# Designing a minibinder for NusB, side chain by side chain

A tyrosine juts from a helix of NusB, the transcription antitermination protein of Acidithrix ferrooxidans, with a patch of nonpolar residues on one side and charged residues on the other. Our starting design, a 66-residue minibinder, lays two helices across this surface. All structures and binding outcomes here come from computation, and none has been measured.

The target sequence: MSKTTGSGSSPAKKGVNDLSVGLARREARQRAVSIIYEAKIKEITPKSVAEEQGRSSLDDLTAYLVDGVDAEAQSIDAIIDRLSSNWQFDRLPLVEVCILEIAIFELLDGRNNKAVVINEAVELTKLIADPKSVKFINGILANIAKQYLEPNPIQNID

The starting binder: DKARRERLRAEAKYLKKLADNLQESAERRREEADDDDEDGKEAIEQLFKEVKRILESRKYIKEKLQ

The predicted pose of the binder on its target:
């Protein structure tokens, strides 16, 4: 996936183009949440929901996020399960779980800088969920980034 | 049980925010679209279809509150 910009000198077009790109990214992430959410309530895969909608009409970023969450579902679930005893995931509204799963996939994939990934999840939370959850979501994702993306300490089963 | 109902109410609220946001995006794109942009028109129609799917998900959630 890539954000297709007009010329490849994207960073130099400050202001108007930055706002348009930001709006498109926020739209794509909201579309990804919608697909993943529907998958969860129907108990089918995100890929199946995307196929039902007509997958060919999805933009690259939405498709990337949906396919990634689908492909890494077991890893994402394992991370959430492991953290559930210390972080109250089962009290979160499902929309916020979807936001977390998208971010966890991006952290695992490593294509984007971890700070960017976490910031995008925080912004998505502000847009479509409870702003009061921002600190919780930021804290969870920072913990995951530290535990799963830093060089692993020497493994000791203890 | 009370916590579950509160989560479902929050779900319905957030799905409405999601639907409203994407509806607004689709309407903005429609107002800005050139008549000749076939790909843009298809993207706009897809957004409206997604809004409908979000609202169906919200309806499902609200039925679970009954």
């Amino acid at each position: 996936m890539s954000k297709t910009t007009g010329s490849g000198s994207s960073p130099a077009k400050k202001g108007v183009n930055d706002l348009s790109v930001g709006l498109a990214r926020r739209e794509a992430r909201q579309r990804a949440v919608s697909i993943i959410y529907e998958a969860k309530i129907k108990e089918i895969t995100p890929k199946s929901v995307a196929e039902e909608q007509g997958r060919s009409s999805l933009d690259d970023l939405t498709a990337y996020l949906v396919d990634g969450v689908d492909a890494e579902a077991q890893s994402i679930d394992a991370i959430i399960d492991r953290l559930s005893s210390n972080w109250q995931f089962d009290r979160l509204p499902l929309v916020e779980v979807c936001i977390l799963e998208i971010a966890i996939f991006e952290l695992l994939d490593g294509r984007n800088n971890k700070a960017v990934v976490i910031n995008e999840a925080v912004e998505l939370t502000k847009l479509i969920a409870d702003p009061k959850s921002v600190k919780f979501i930021n804290g969870i994702l920072a913990n995951i980034a530290k535990q799963y993306l830093e060089p692993n300490p020497i493994q000791n089963i203890d | 049980d009370k916590a579950r109902r509160e989560r479902l109410r929050a779900e319905a609220k957030y799905l409405k925010k999601l639907a409203d946001n994407l509806q607004e995006s689709a309407e903005r794109r429609r107002e800005e679209a050139d008549d000749d942009d076939e790909d843009g028109k298809e993207a706009i129609e897809q957004l409206f279809k997604e809004v409908k799917r979000i609202l169906e998900s919200r309806k499902y959630i609200k039925e679970k509150l009954q």

The binder's first helix runs past that tyrosine, the target's Y37, and along the target's P93, V95, I128, Q30 and E27. Its second helix faces the target's R31, S34, E38, I41 and E52. Each variant is made from the baseline, meaning the best design so far, and compared with it.

Variant 1. The first change is E to Q at position 50, on the binder's second helix. The glutamate forms a salt bridge with the target's R31 and rests against the target's Q53. The variant is predicted to bind more strongly than the baseline. Q50 still lies against R31 and now hydrogen bonds to both R31 and the target's S34. An amide can donate as well as accept hydrogen bonds, which may suit this spot better than a negative charge does. Contacts along the first helix also shift, so the benefit may not be entirely local. Q50 joins the baseline.

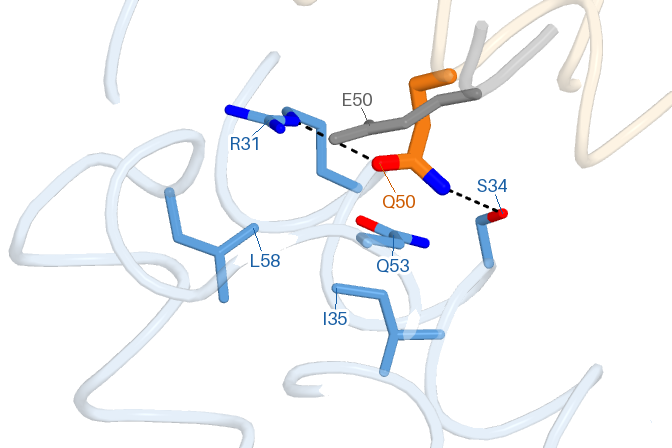
E to Q at binder position 50, with the old side chain in gray, the new one in orange, and target residues including R31, S34 and Q53 in blue. These views use one predicted model apiece and draw its polar contacts as dashes; the description keeps to bonds found in a majority of the models.

Variant 2. Next is R to E at position 28, on the first helix, where the arginine only grazes the target's E27. The computed call is that binding stays about flat. E28 makes no lasting contact with the target, and the position probably sits too far out for a reversal of charge to matter. The baseline keeps R28.

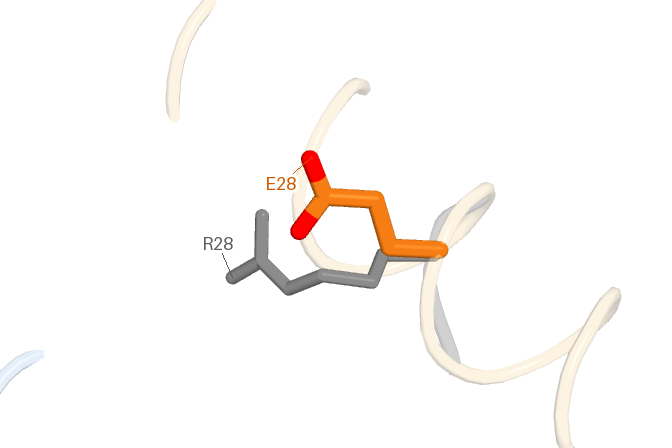
R to E at binder position 28, with the old binder laid onto the new pose and no target residue near enough to draw.

Variant 3. The change is L to Y at position 15, whose leucine leans on the target's Y37. With it, the target is expected to be held far more weakly. Y15 still meets Y37 and adds a hydrogen bond to the backbone of the target's S34, but the binder's E11 loses its bond to the backbone of the target's V95. The ring may be too bulky for this space, and a new hydrogen bond does not make up for it. L15 stays.

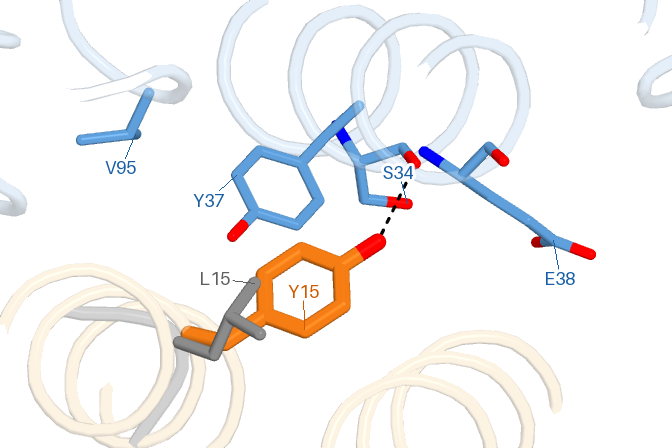
L to Y at binder position 15, beside the target's S34, Y37, E38 and V95.

Variant 4. Here we have L to F at position 18, where the leucine nestles among the target's Q30, S34 and I128. Predicted affinity drops sharply. F18 keeps those neighbors and also reaches the target's V33, but contacts rearrange along the helix: the binder's E11 lets go of the V95 backbone, and its L22 and S25 lose contacts with the target's E27. A plausible reading is that leucine already fills the space and the larger ring nudges the helix out of place. L18 stays.

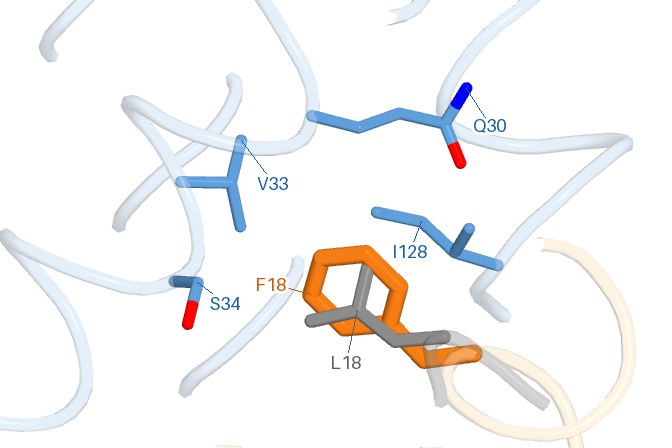
L to F at binder position 18, among the target's Q30, V33, S34 and I128.

Variant 5. Two changes come together, E to R at position 6 and Y to S at position 14. E6 has no steady partner, while Y14 spreads over the target's P93, V95, I128, A129 and D130. In the prediction, this variant outperforms the baseline. R6 also finds no steady partner. S14 touches V95 and hydrogen bonds to the backbone of I128, and the binder's R7, A10 and N21 pick up contacts while a few others fade. A small side chain may let the helix settle more comfortably, though R6 could help through overall charge, and neither change is tested alone. Both enter the baseline.

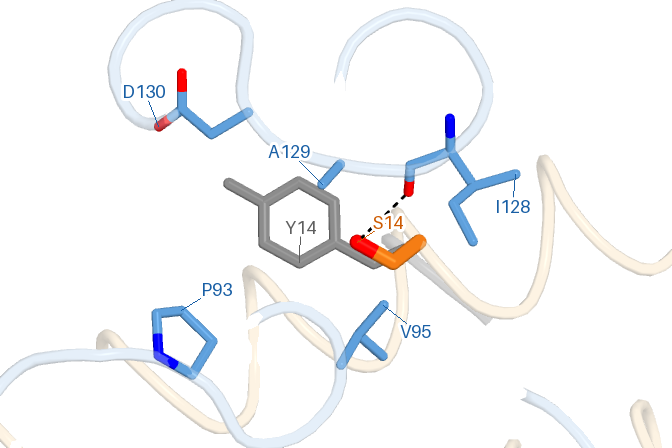
Y to S at binder position 14, facing the target's P93, V95, I128, A129 and D130.

Variant 6. This one pairs R to L at position 7 with S to T at position 57. The binder's R7 hydrogen bonds to the backbone of the target's D90 and lies along R91, L92 and P93, while the binder's S57 touches the target's Y37. Modelled binding is weaker than the baseline's. L7 retains only P93, and T57 still touches Y37. The cost could come from the lost loop contacts or from threonine's extra methyl group, and this variant alone cannot say which. Neither change is kept.

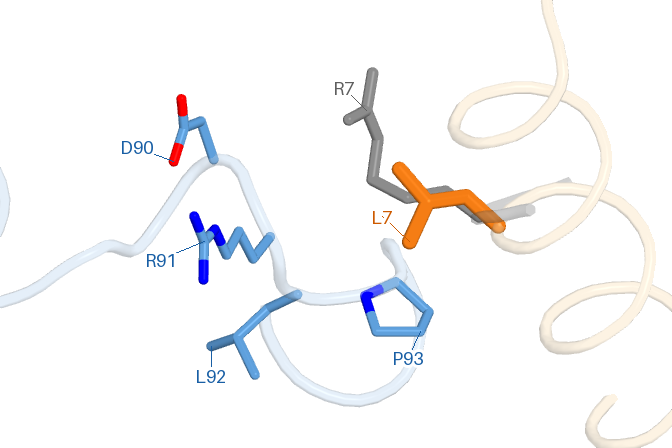
R to L at binder position 7, next to the target's D90, R91, L92 and P93.

Variant 7. Now R to L at position 7 is made by itself, replacing the same arginine that reaches along the target from D90 to P93. The computed call is roughly level binding. L7 sits against the target's L92 and P93, and the hydrogen bond to D90 appears dispensable. That points to T57, alone or in combination, as the trouble in variant 6, perhaps because a branched side chain fits awkwardly beside Y37. The baseline keeps R7.

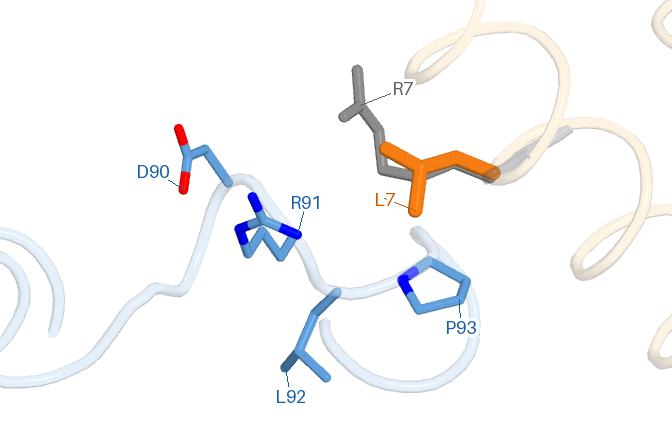
R to L at binder position 7 as a single change, with the target's D90, R91, L92 and P93.

Variant 8. The change is R to A at position 53. This binder arginine forms salt bridges with the target's E38 and E52 and rests on its Q53, although it also comes close to the positive K42. The target is expected to be held much less tightly. A53 scarcely reaches E38, and the binder's Q50 swaps its hydrogen bond from the target's S34 to R31. Pairing with the glutamates seems to be worth far more than any relief from repulsion by K42. R53 stays.

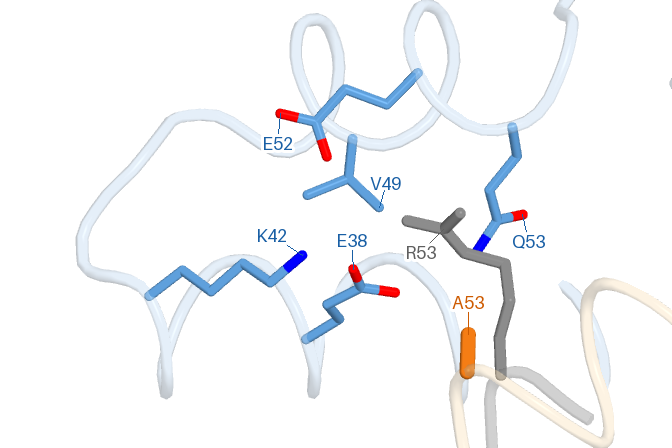
R to A at binder position 53, opposite the target's E38, K42, V49, E52 and Q53.

Variant 9. We return to the leucine against the target's Y37, with L to M at position 15. Predicted affinity is essentially unchanged. M15 makes the same contact with Y37, with small gains and losses elsewhere. Methionine is nonpolar, flexible and close to leucine in size, which probably lets it fit where tyrosine struggles. The baseline keeps L15.

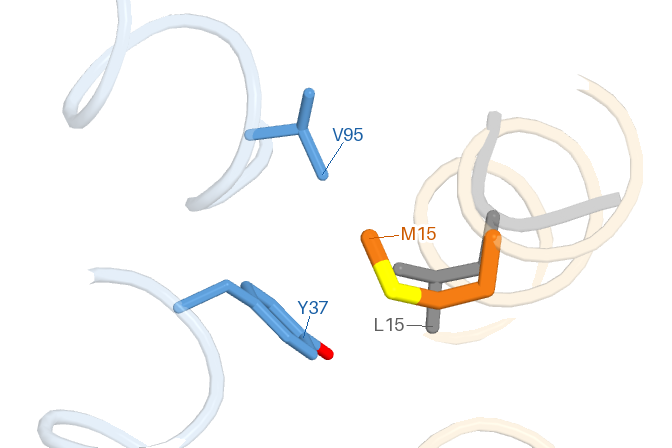
L to M at binder position 15, beside the target's Y37 and V95.

Variant 10. The change is R to K at position 29, where the arginine forms a salt bridge with the target's E27. In the model, the variant roughly matches the baseline. K29 preserves the bridge, and the binder's S25 and Q50 add hydrogen bonds without any clear payoff. Either positive side chain appears able to do this job, and R29 remains.

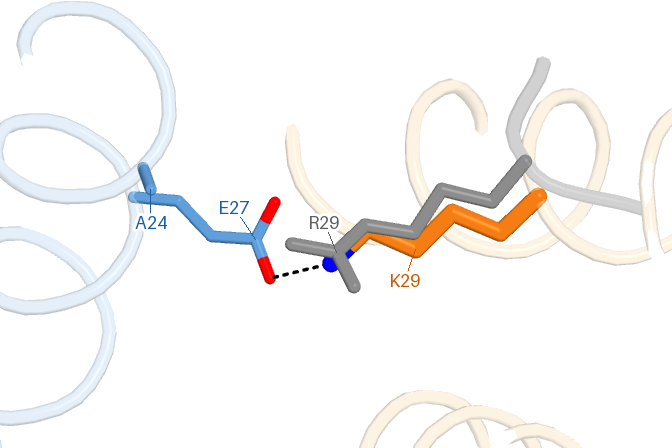
R to K at binder position 29, near the target's A24 and E27.

Variant 11. Next is R to Y at position 28, whose arginine just brushes the target's L23 in the current baseline. The variant is predicted to bind about as strongly as the baseline. Y28 does no more than brush L23 either. Together with variant 2, this suggests a fringe position that accepts very different side chains. R28 remains.

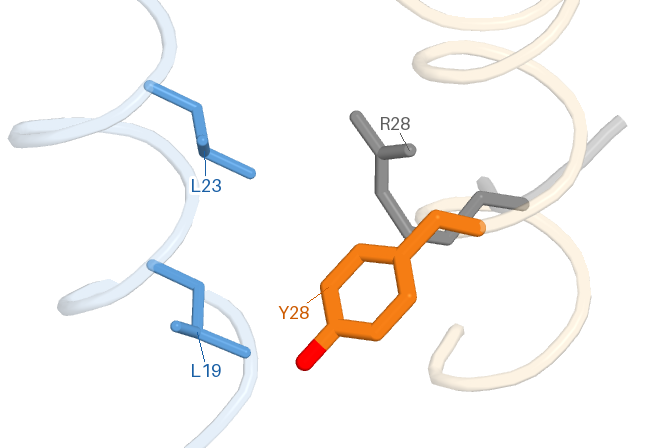
R to Y at binder position 28, near the target's L19 and L23.

Variant 12. This variant combines E to V at position 11 with L to M at position 15. E11 hydrogen bonds to the target's Y37 and the backbone of L94, and lies against those residues and P93. L15 also leans on Y37. The computed call is a steep fall in binding. V11 and M15 both touch Y37, and V11 touches L94, but the hydrogen bonds are gone and the binder's Y60 and I61 slip off the target's I41. Since M15 alone makes little difference, valine is the likely culprit. Despite its nonpolar neighbors, this spot seems to need an acceptor for the tyrosine hydroxyl and the backbone NH. Neither change is kept.

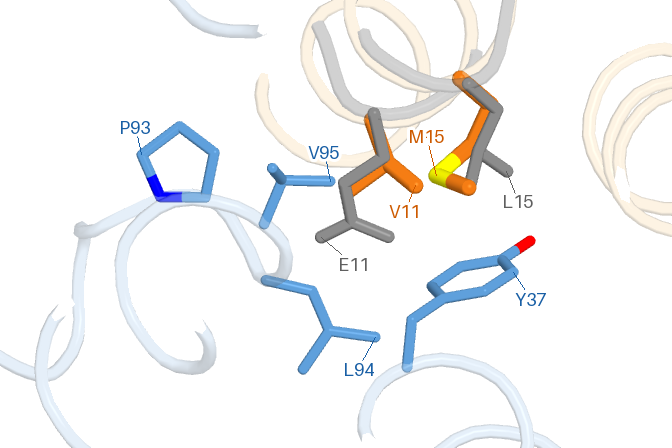
E to V at binder position 11 and L to M at position 15, with the target's Y37, P93, L94 and V95.

Variant 13. The changes are L to I at position 15 and L to R at position 47. L15 contacts the target's Y37, and L47, on the second helix, lies across the target's E27 and R31. The expected result is a weaker hold on the target. I15 touches Y37 and the target's V95, while R47 leaves E27 and puts its positive charge close to R31. Repulsion is a natural explanation, but isoleucine's branched shape may also contribute, and the two are not separated. Both leucines stay.

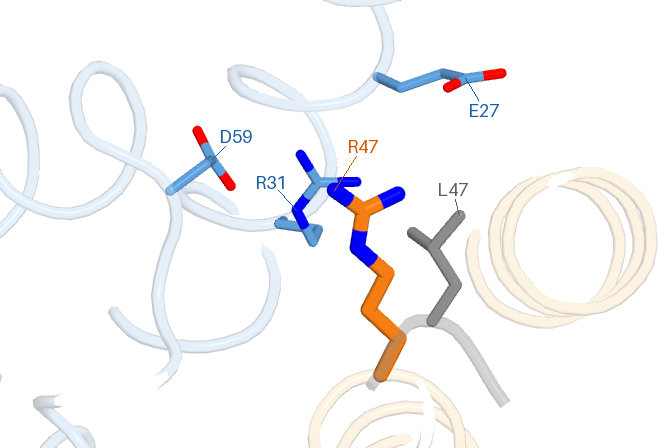
L to R at binder position 47, near the target's E27, R31 and D59.

Variant 14. Here R to G at position 29 accompanies R to N at position 53. The binder's R29 pairs with the target's E27, and its R53 with the target's E38 and E52. Predicted affinity is far lower. G29 has no stable contact, and N53 manages only a hydrogen bond to E38. Given variant 8, losing R53 could explain much of the drop. Glycine also gives up a salt bridge and tends to loosen a helix, so it may share the blame. Both arginines stay.

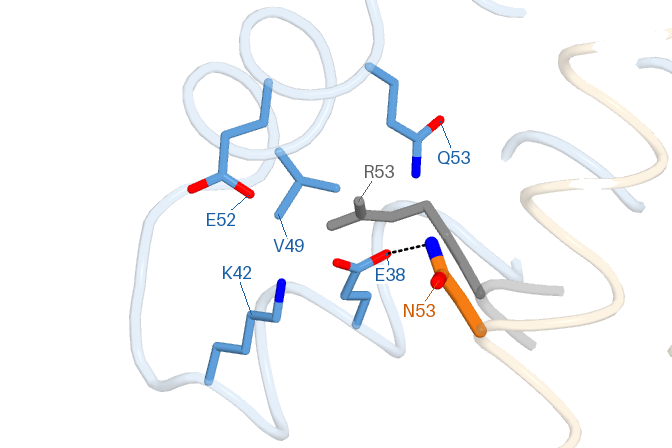
R to N at binder position 53, opposite the target's E38, K42, V49, E52 and Q53.

Variant 15. The changes are K to E at position 17 and R to M at position 29. K17 lies on the target's I128 and hydrogen bonds to the backbone of A129, while R29 pairs with the target's E27. In the prediction, the baseline is by far the better binder. Neither E17 nor M29 holds a steady contact, and the binder shifts its pose. Glutamate cannot donate lysine's hydrogen bond and methionine cannot form a salt bridge, so either loss, or both, may unseat the first helix. Neither change is kept.

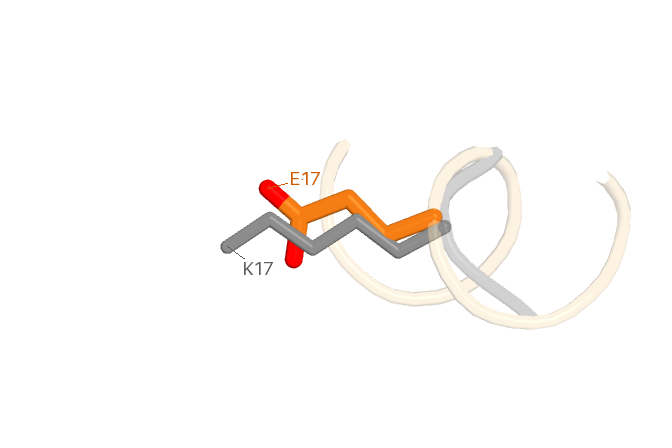
K to E at binder position 17, with the old binder laid onto the new pose and no target residue near enough to draw.

Variant 16. The change is S to N at position 25, where the serine is only just in reach of the target's E27. Modelled binding is about equal to the baseline's. N25 hydrogen bonds to E27, while the binder's L22 loses touch with that residue. The effects may cancel, or a bond that competes with water may simply be worth little. S25 remains.

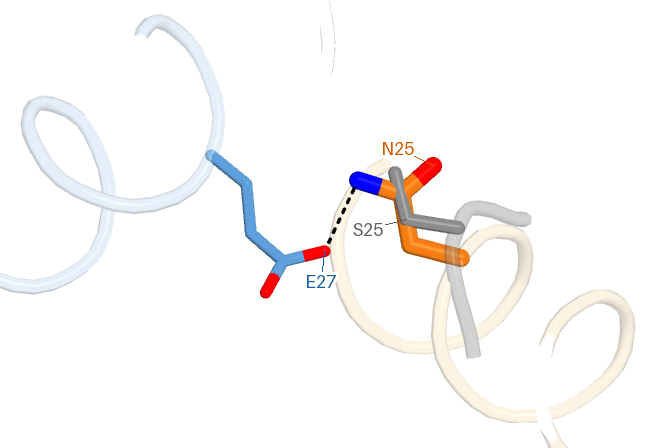
S to N at binder position 25, beside the target's E27.

Variant 17. This variant pairs R to V at position 7 with E to D at position 11. R7 runs along the target from D90 to P93, and E11 hydrogen bonds to the target's Y37 and the backbone of L94. The computed call is little change in binding. V7 touches the target's R91 and P93. D11 keeps the glutamate's hydrogen bonds and adds one to the backbone of the target's V95. Although aspartate is not tested alone, this fits the idea that the carboxylate matters more than the length of the side chain. The baseline stands.

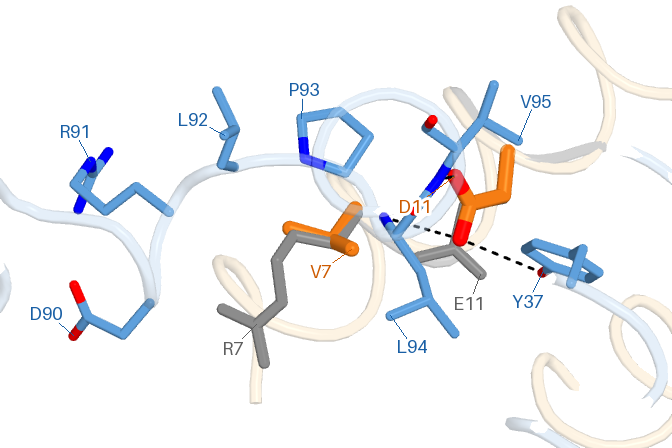
E to D at binder position 11 and R to V at position 7, with the target's Y37 and D90 through V95.

The best design overall is variant 5, which carries E to R at position 6, Y to S at position 14 and E to Q at position 50. It is predicted to bind more strongly than the starting design, and its modelled interface is a confident one.

Its sequence: DKARRRRLRAEAKSLKKLADNLQESAERRREEADDDDEDGKEAIEQLFKQVKRILESRKYIKEKLQ

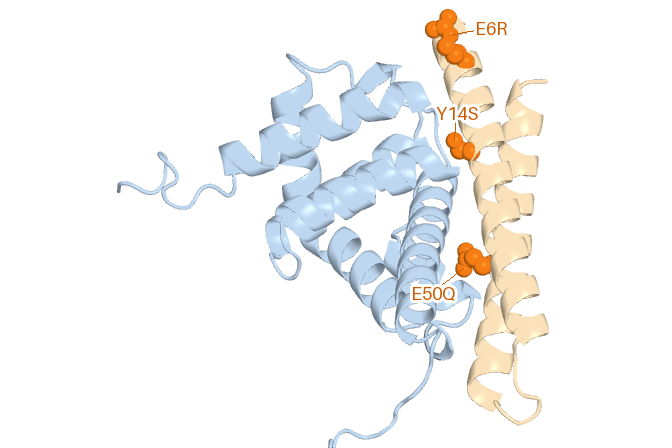
The final complex, with the target in pale blue, the binder in pale orange and the side chains that differ from the start as orange spheres.

So what does NusB want from a binder? On the first helix, the predictions favor a carboxylate at position 11 to hydrogen bond with the target's Y37 and the backbone around L94. They favor moderately sized nonpolar side chains nearby: leucine or methionine at 15, against Y37, and leucine at 18, among the target's Q30, S34 and I128. Serine at 14 belongs to the best design, though its benefit is seen only alongside arginine at 6. Lysine at 17 and a positive charge at 29, facing the target's E27, look worth keeping, although their loss is only tested in paired changes.

On the second helix, the predictions favor glutamine at 50, by the target's R31 and S34, and arginine at 53 to pair with the target's E38 and E52. Leucine at 47 and serine at 57 are the safer choices. Binder positions 7, 25 and 28 tolerate the substitutions tried but gain nothing from them. The predictions argue against aromatic rings at 15 or 18, a nonpolar residue at 11 and a short, neutral one at 53, and more tentatively against a positive charge beside the target's R31.